Interviewer: The target is an acyl carrier protein from Nocardia tengchongensis, possibly just one domain of it.

Its sequence is: MIAESVAAETVTRHLGAVLGIDPAAIDPGAALVALPGAESLRLMESLVRIEDELGVELIAQDEQLLMVRTVGDLVGLVVRTGAPA

The starting binder, a 125-residue nanobody, is: QVQLVESGGGSVQAGGSLRLSCVASGDTFSLNILGWFRQAPGKEREGVAALNKYNGATYYADSVKGRFTVSLDNAKNTVYLQMNSLKPEDTALYYCAALAFVIRDNVLILGGRYWGQGTQVTVSA

Predicted complex (target, then binder):
């Protein structure tokens, strides 16, 4: 089980590191694609770093599509993916 | 039902070139992004280059821009990474990746992600 506070800290830290922005300045309500420096490779890399650190698989190999708008949505996905089924 | 097979890795001297290949097979229609990640020992896995196979858009890490080129041969379902002017810091295990990664109206749409086994690239000083 991944606590929301751990998920939020990890998400913002990797987004900040990859995008070159201050993690503390990242608003949970911000759209991921609107963050400064955001583009497909950087967002993909951020997600991969989050997965590697937390031991979760955010982008599953099945064909199920997931929709994520905001940083907070991504934090929620991390929490849900880290919970037992 | 998707397999990715990398080849082309090896050892070169700094300043040299290598071309990596990744053959994708299986049901790849929904996977719009083909790309390359790398991981050096003790470092985080990082994105290198990616290509959107439907619109041709390409993306590069700042550290490889001007030196690396990603391309696609649709007929062979093969994505390539041409690596020129190689540096010791490019030494890593290089993974091919395929996924659905779509940005539309401020929404990120994510789906199926597949990785190859990785091909080693070693660049000597």
């Amino acid at each position: 089980m991944i606590a929301e506070s751990v998920a939020a800290e990890t998400v913002t830290r990797h987004l900040g590191a990859v995008l070159g922005i201050d993690p503390a300045a990242i608003d949970p309500g911000a759209a991921l694609v609107a963050l400064p420096g955001a583009e497909s490779l950087r967002l993909m890399e951020s997600l991969v770093r989050i997965e590697d650190e937390l031991g979760v698989e955010l982008i599953a190999q099945d064909e199920q599509l997931l929709m994520v708008r905001t940083v907070g949505d991504l934090v929620g996905l991390v929490v849900r993916t880290g919970a037992p089924a | 039902q998707v397999q990715l097979v990398e080849s082309g890795g090896g050892s070169v001297q700094a300043g040299g070139s290598l071309r990596l290949s990744c053959v994708a097979s299986g049901d790849t229609f929904s996977l719009n992004i083909l790309g390359w990640f790398r991981q050096a020992p003790g470092k985080e896995r990082e994105g290198v280059a990616a290509l959107n196979k439907y619109n041709g858009a390409t993306y590069y890490a700042d550290s490889v821009k001007g030196r690396f080129t990603v391309s696609l041969d649709n007929a062979k379902n093969t994505v390539y990474l041409q690596m020129n002017s190689l540096k010791p810091e490019d030494t890593a295990l290089y993974y091919c990746a395929a996924l659905a990664f779509v940005i539309r109206d401020n929404v990120l749409i994510l789906g199926g992600r597949y990785w190859g086994q990785g091909t080693q690239v070693t660049v000597s000083a």

Where on the target does it sit?

Designer: Against a helix bearing the target's Ser40, Leu41, Met44 and Val48, with the binder's CDR3 loop running along a strand from target Leu66 to Val68. Numbering is sequential along each chain, with no antibody scheme applied. Every structure and binding verdict here comes from computation, not experiment.

Interviewer: Each variant mutates the reference, meaning the best binder so far. True or false: I103W with G112H strengthens binding.

Designer: False; predicted binding gets much weaker. In CDR3, Ile103 rests on target Val33, while Gly112 only grazes the stretch from target Ile59 to Asp62. The variant has no reliable pose, so I can't blame either larger side chain in particular.

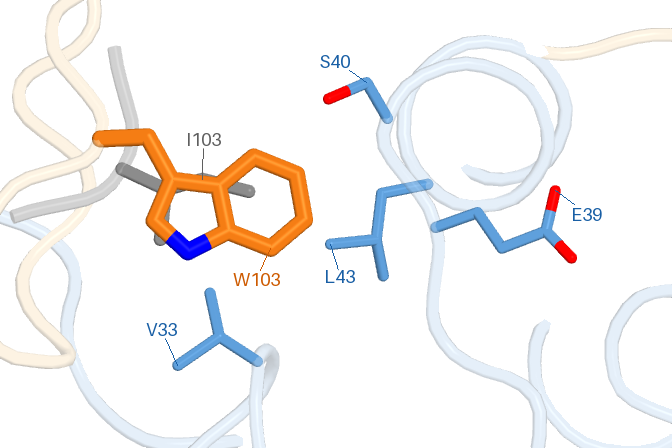
I103W near target Val33, Glu39, Ser40 and Leu43, with the old side chain gray, the new one orange and target residues blue. Each close-up shows one of several predicted models, with close polar atoms joined by dashes; only those that persist from model to model count as bonds in the text.

Interviewer: Is the interaction likely to be reinforced by I33L?

Designer: Yes, it is predicted to be greatly reinforced. In CDR1, Ile33 touches target Met44, and leucine reaches Ser40 as well. Moving the branch outward probably lets an equally greasy side chain fit the helix better. This becomes the reference.

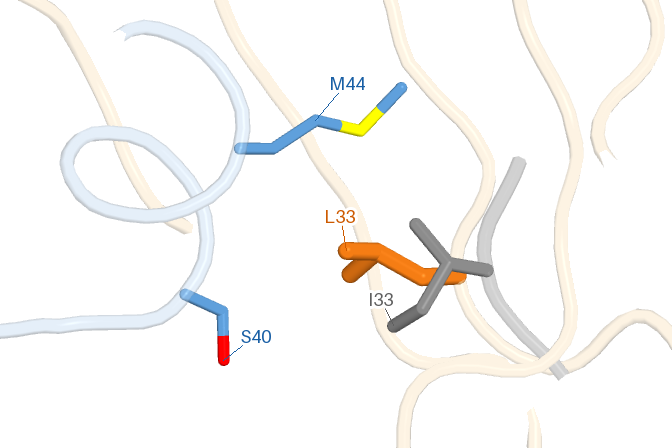
I33L with target Ser40 and Met44.

Interviewer: Does L99W with F101Y make the binder bind better?

Designer: Yes, predicted binding goes up. Both are in CDR3. Tryptophan keeps leucine's contact with target Met44 and adds Leu41. Tyrosine holds on to target Ser40 and Leu43 but trades Met44 for Glu39. A broad ring plausibly suits the hydrophobic patch and a hydroxyl its polar rim, though they share the credit. Both carry forward.

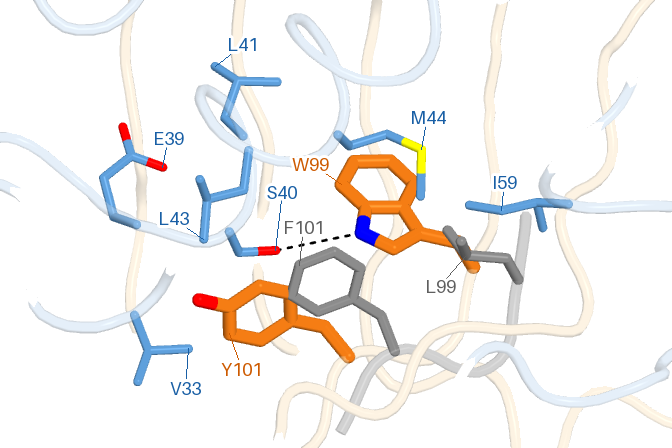
L99W and F101Y with target residues including Glu39, Ser40, Leu41 and Met44.

Interviewer: Does Y59F with G112P strengthen binding?

Designer: No, modelled binding gets far weaker. Tyr59, in CDR2, lies against target Glu39 and Leu41 and loses its hydroxyl, while proline restricts the backbone where Gly112 is flexible. Either could matter, and no dependable pose emerges to tell them apart.

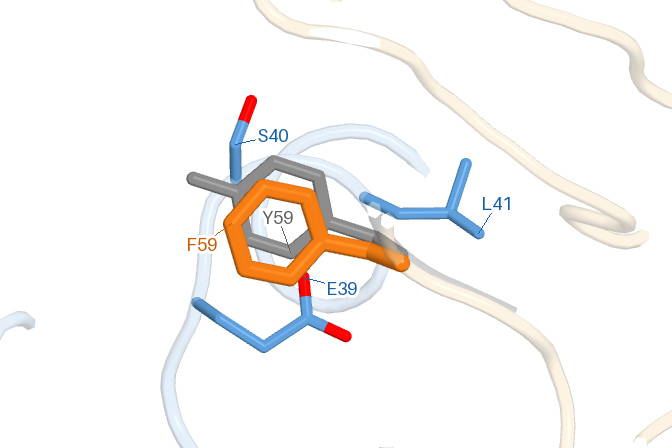
Y59F, laid onto the reference pose, with target Glu39, Ser40 and Leu41.

Interviewer: What do L33G and L108N do to affinity?

Designer: They lower it sharply in the prediction. Leu33 touches target Ser40. Leu108, in CDR3, nestles against target Val33 and Val68 and forms a backbone hydrogen bond with the latter. The variant's pose is uncertain, but giving up hydrophobic packing at both places is a plausible cause.

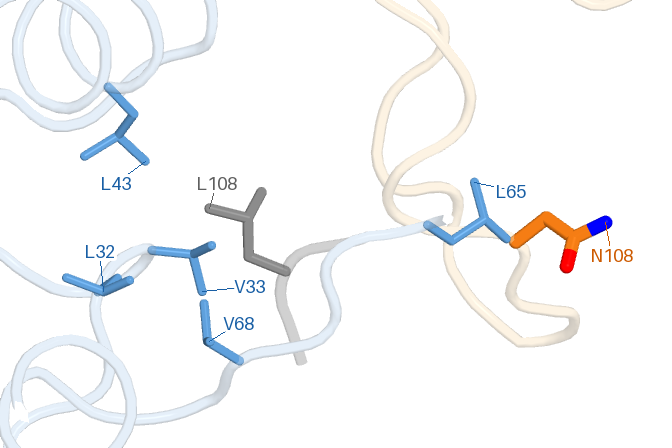
L108N, laid onto the reference pose, with target residues including Val33 and Val68.

Interviewer: Does G111W with G112Q help or hurt?

Designer: It helps, by the prediction. Gly111 only skims the target, whereas tryptophan settles on target Leu65. Gln112 hardly reaches target Ile59. Elsewhere, the binder's Tyr101 gains a hydrogen bond to target Ser40, and Leu33 shifts onto target Met44. The new ring contact is a likely contributor, though it isn't isolated. This is the new reference.

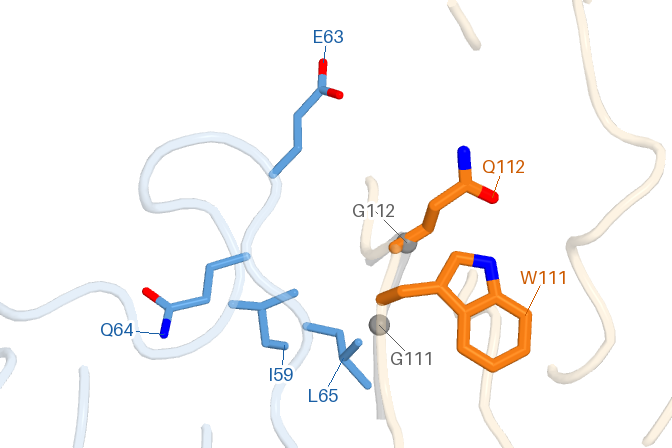
G111W and G112Q with target Ile59, Glu63, Gln64 and Leu65.

Interviewer: True or false: N106E with Q112E strengthens binding.

Designer: False; predicted binding is essentially unchanged. In CDR3, Glu106 keeps asparagine's contacts with target Ala31 and Val33 and adds a salt bridge to Arg69, while position 112 stays marginal. The bridge may only repay the cost of drawing charges out of water. The reference stays.

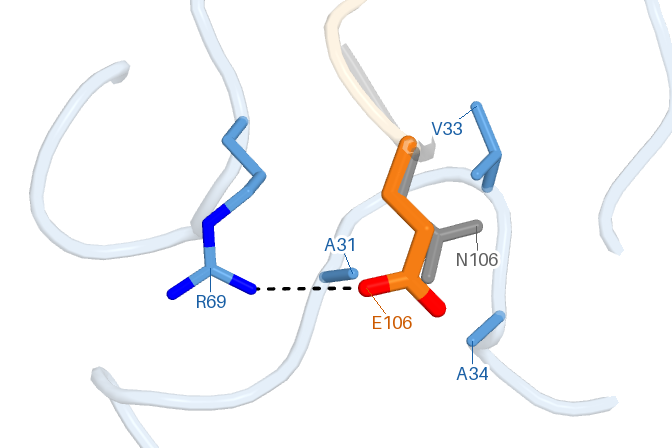
N106E with target Ala31, Val33, Ala34 and Arg69.

Interviewer: Is the interaction likely to be reinforced by W99G?

Designer: No, it is likely to be badly undermined. Trp99 covers target Met44, and glycine makes no lasting contact. The binder also loses Tyr101's hydrogen bond and the packing of Leu108 and Leu110 on target Leu66, which suggests the ring supports the rest of CDR3.

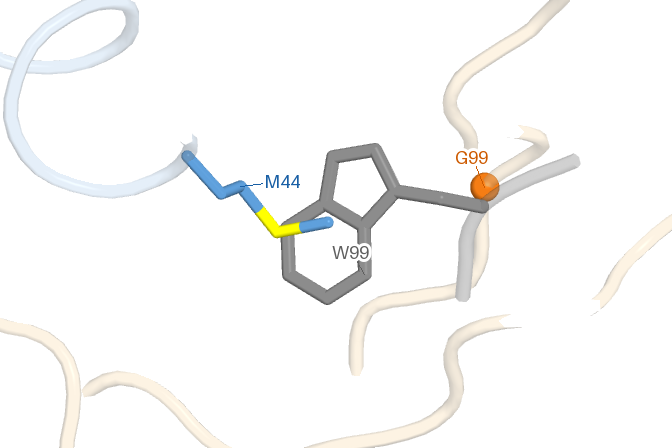
W99G with target Met44.

Interviewer: Does L108D with R113L improve binding?

Designer: No, it is predicted to bind far worse. Asp108 keeps the backbone bond to target Val68 but loses leucine's packing on Leu66. Leu113, also in CDR3, retains target Ile59 and adds Met44, but gives up arginine's salt bridge to Glu51. A charge among hydrophobic residues and a broken ion pair could both cost.

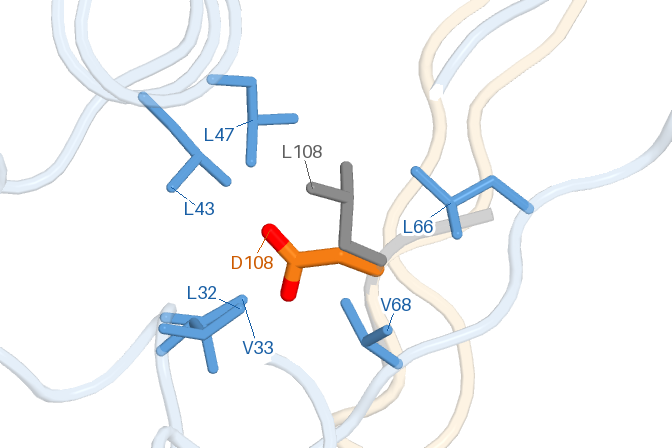
L108D with target residues including Leu47, Leu66 and Val68.

Interviewer: Does W99L strengthen binding?

Designer: No, computed binding gets much weaker. Leucine still touches target Met44, although the binder's Leu33 slips from Met44 to Ser40. Since glycine also fares poorly, I infer that this position needs tryptophan's breadth. It also suggests that tryptophan contributes to the earlier gain alongside F101Y.

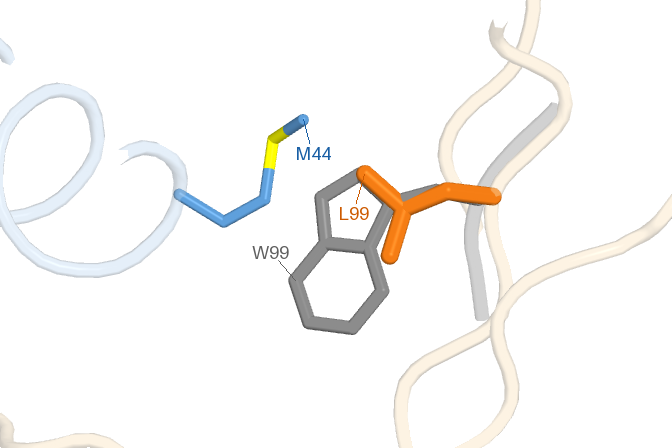
W99L with target Met44.

Interviewer: What does L110Y do to affinity?

Designer: It lowers predicted affinity steeply. Leu110, in CDR3, sits among target Met44, Ile59 and Leu66, with a backbone hydrogen bond to Leu66. Tyrosine loses all of that and rests on target Ala60 instead. The pocket probably can't take a longer, rigid side chain with a polar tip.

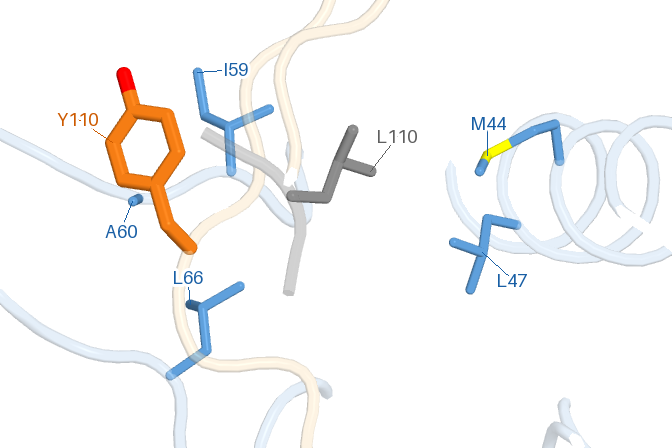
L110Y with target Met44, Leu47, Ile59, Ala60 and Leu66.

Interviewer: Does V107F help or hurt?

Designer: Neither, in the prediction. Val107, in CDR3, lies against target Met67 and Arg69, and phenylalanine adds Val68. This spot seems to have room for a ring without rewarding one, so valine stays.

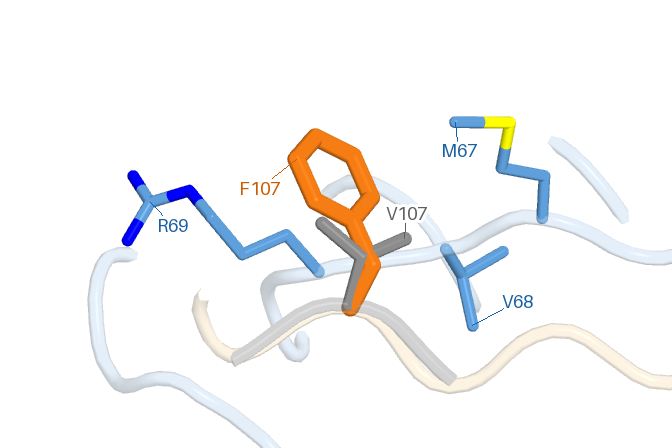
V107F with target Met67, Val68 and Arg69.

Interviewer: True or false: Y59E with L108T strengthens binding.

Designer: False; predicted binding drops a long way. Glu59 keeps tyrosine's contacts and hydrogen-bonds to the backbone of target Ser40 and Leu41, but it brings a negative charge close to target Glu39. Thr108 loses both the packing on target Leu66 and the backbone bond to Val68. Repulsion and a loosened strand may together outweigh the new bonds.

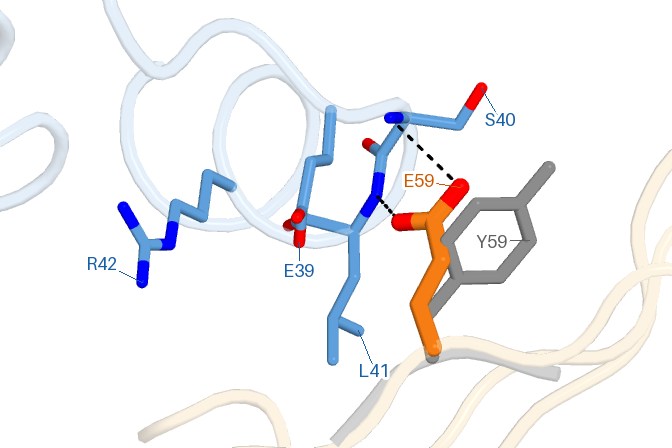
Y59E with target Glu39, Ser40, Leu41 and Arg42.

Interviewer: Is the interaction likely to be reinforced by I103F with L108P?

Designer: No, it is likely to be severely undermined. Phe103 loses isoleucine's hold on target Val33. Pro108 leaves target Leu66 and no longer bonds to Val68, which fits proline's lack of a backbone NH for strand pairing. Either loss could drive the result.

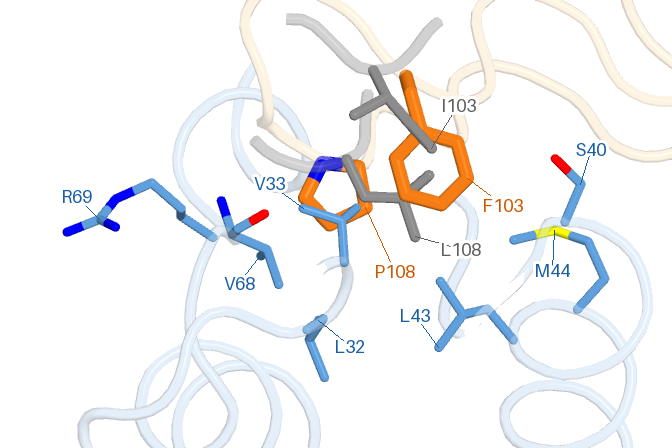
I103F and L108P with target residues including Val33 and Val68.

Interviewer: Does L108R make it bind better?

Designer: No, it is expected to bind much worse, and the model finds no convincing pose. This mutation comes alone, so it does implicate position 108. Leucine packs against target Leu66 in hydrophobic surroundings, where a long, charged side chain is probably hard to accommodate.

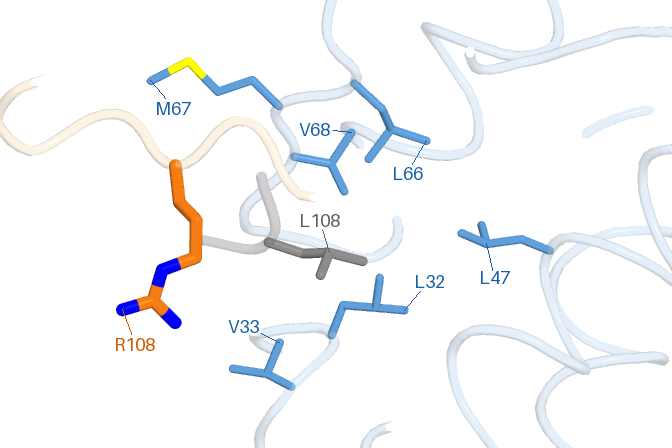
L108R, laid onto the reference pose, with target residues including Leu47, Leu66 and Val68.

Interviewer: Does L108V with Q112L strengthen binding?

Designer: No, predicted binding gets weaker. Valine preserves the backbone bond to target Val68 but no longer packs on Leu66, and Leu112, like glutamine, only brushes target Ile59. The loss is milder than in the other variants at 108, perhaps because valine is hydrophobic and merely too short, though Q112L may play a part.

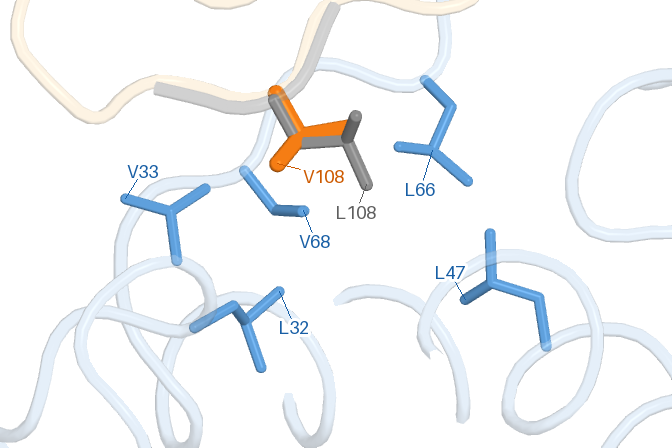
L108V with target Leu32, Val33, Leu47, Leu66 and Val68.

Interviewer: What do Y101H and R113G do to affinity?

Designer: They lower it, as modelled. His101 keeps the hydrogen bond to target Ser40 and the contact with Met44, but packs less on Ser40. Gly113 forfeits the salt bridge to target Glu51 and nearly all contact with Ile59. Losing arginine looks the bigger change, but the pair can't be separated.

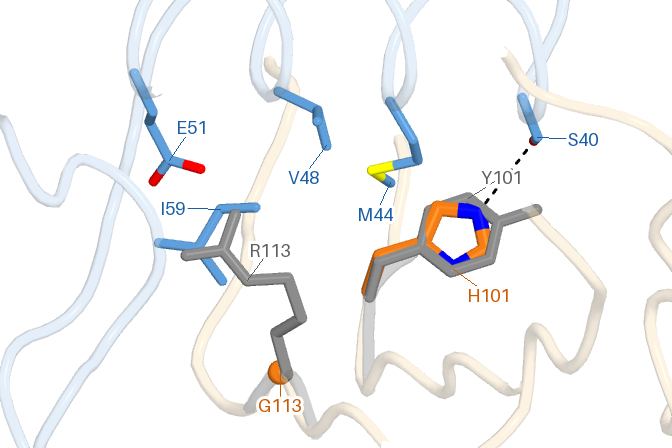
Y101H and R113G with target Ser40, Met44, Val48, Glu51 and Ile59.

Interviewer: Does W99G with D105G help or hurt?

Designer: It hurts heavily in the prediction, leaving no trustworthy pose. Trp99 covers target Met44, whereas Asp105, in CDR3, scarcely meets target Arg69. W99G alone already causes a large predicted loss, so this says little about D105G.

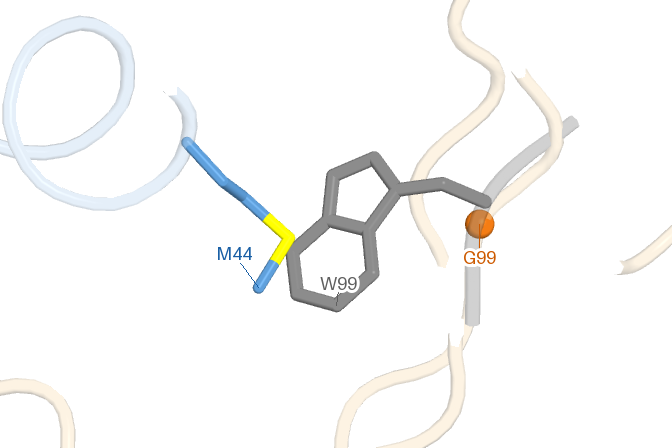
W99G beside target Met44.

Interviewer: True or false: A50G with L108P strengthens binding.

Designer: False; predicted binding is far weaker, and the pose is unresolved. Ala50, in CDR2, makes only glancing contact with target Leu41. I suspect the proline more, since it replaces a leucine that packs on target Leu66 and pairs with Val68, but that remains an inference.

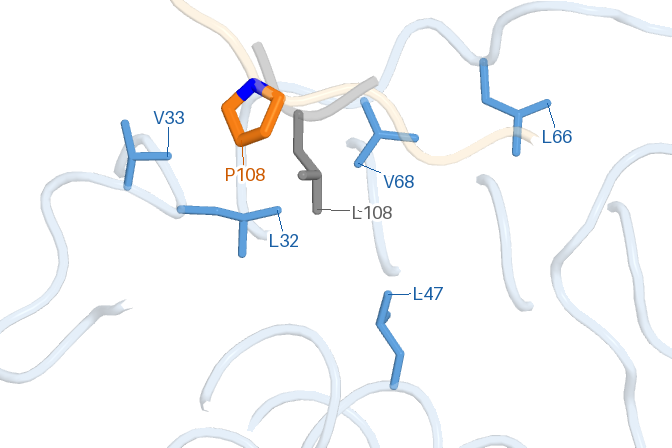
L108P, laid onto the reference pose, with target residues including Leu66 and Val68.

Interviewer: Which design comes out best overall?

Designer: The one carrying I33L, L99W, F101Y, G111W and G112Q. It is predicted to bind far better than the start, with a confidently modelled interface.

Its sequence is: QVQLVESGGGSVQAGGSLRLSCVASGDTFSLNLLGWFRQAPGKEREGVAALNKYNGATYYADSVKGRFTVSLDNAKNTVYLQMNSLKPEDTALYYCAAWAYVIRDNVLILWQRYWGQGTQVTVSA

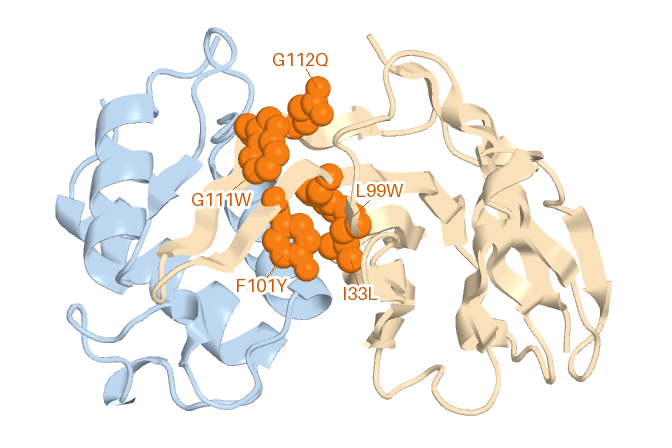
The final complex, with the target pale blue, the binder pale orange and the side chains that differ from the start as orange spheres.

Interviewer: So what does this target want from a binder?

Designer: The predictions favor well-fitted hydrophobic cover for its helix and backbone pairing with its strand. Around target Met44, that means leucine at binder position 33 and tryptophan at 99. Along the strand, it means leucines at 108 and 110, which pack on target Leu66 while their backbones bond to Val68 and Leu66.

The best design also has Trp111 on target Leu65, Ile103 on Val33, tyrosines at 59 and 101 near Ser40, and Arg113 paired with Glu51, though these are only varied in combination. Its framework, never mutated here, adds Phe37 against the helix and salt bridges from Arg45 to target Asp52 and from Asp62 to target Arg42.

Positions 106, 107 and 112 tolerate some change, but extra contact at 106 or 107 brings no predicted gain. The predictions argue against shrinking 99, putting tyrosine at 110, or giving 108 a charged, polar, shorter or proline side chain.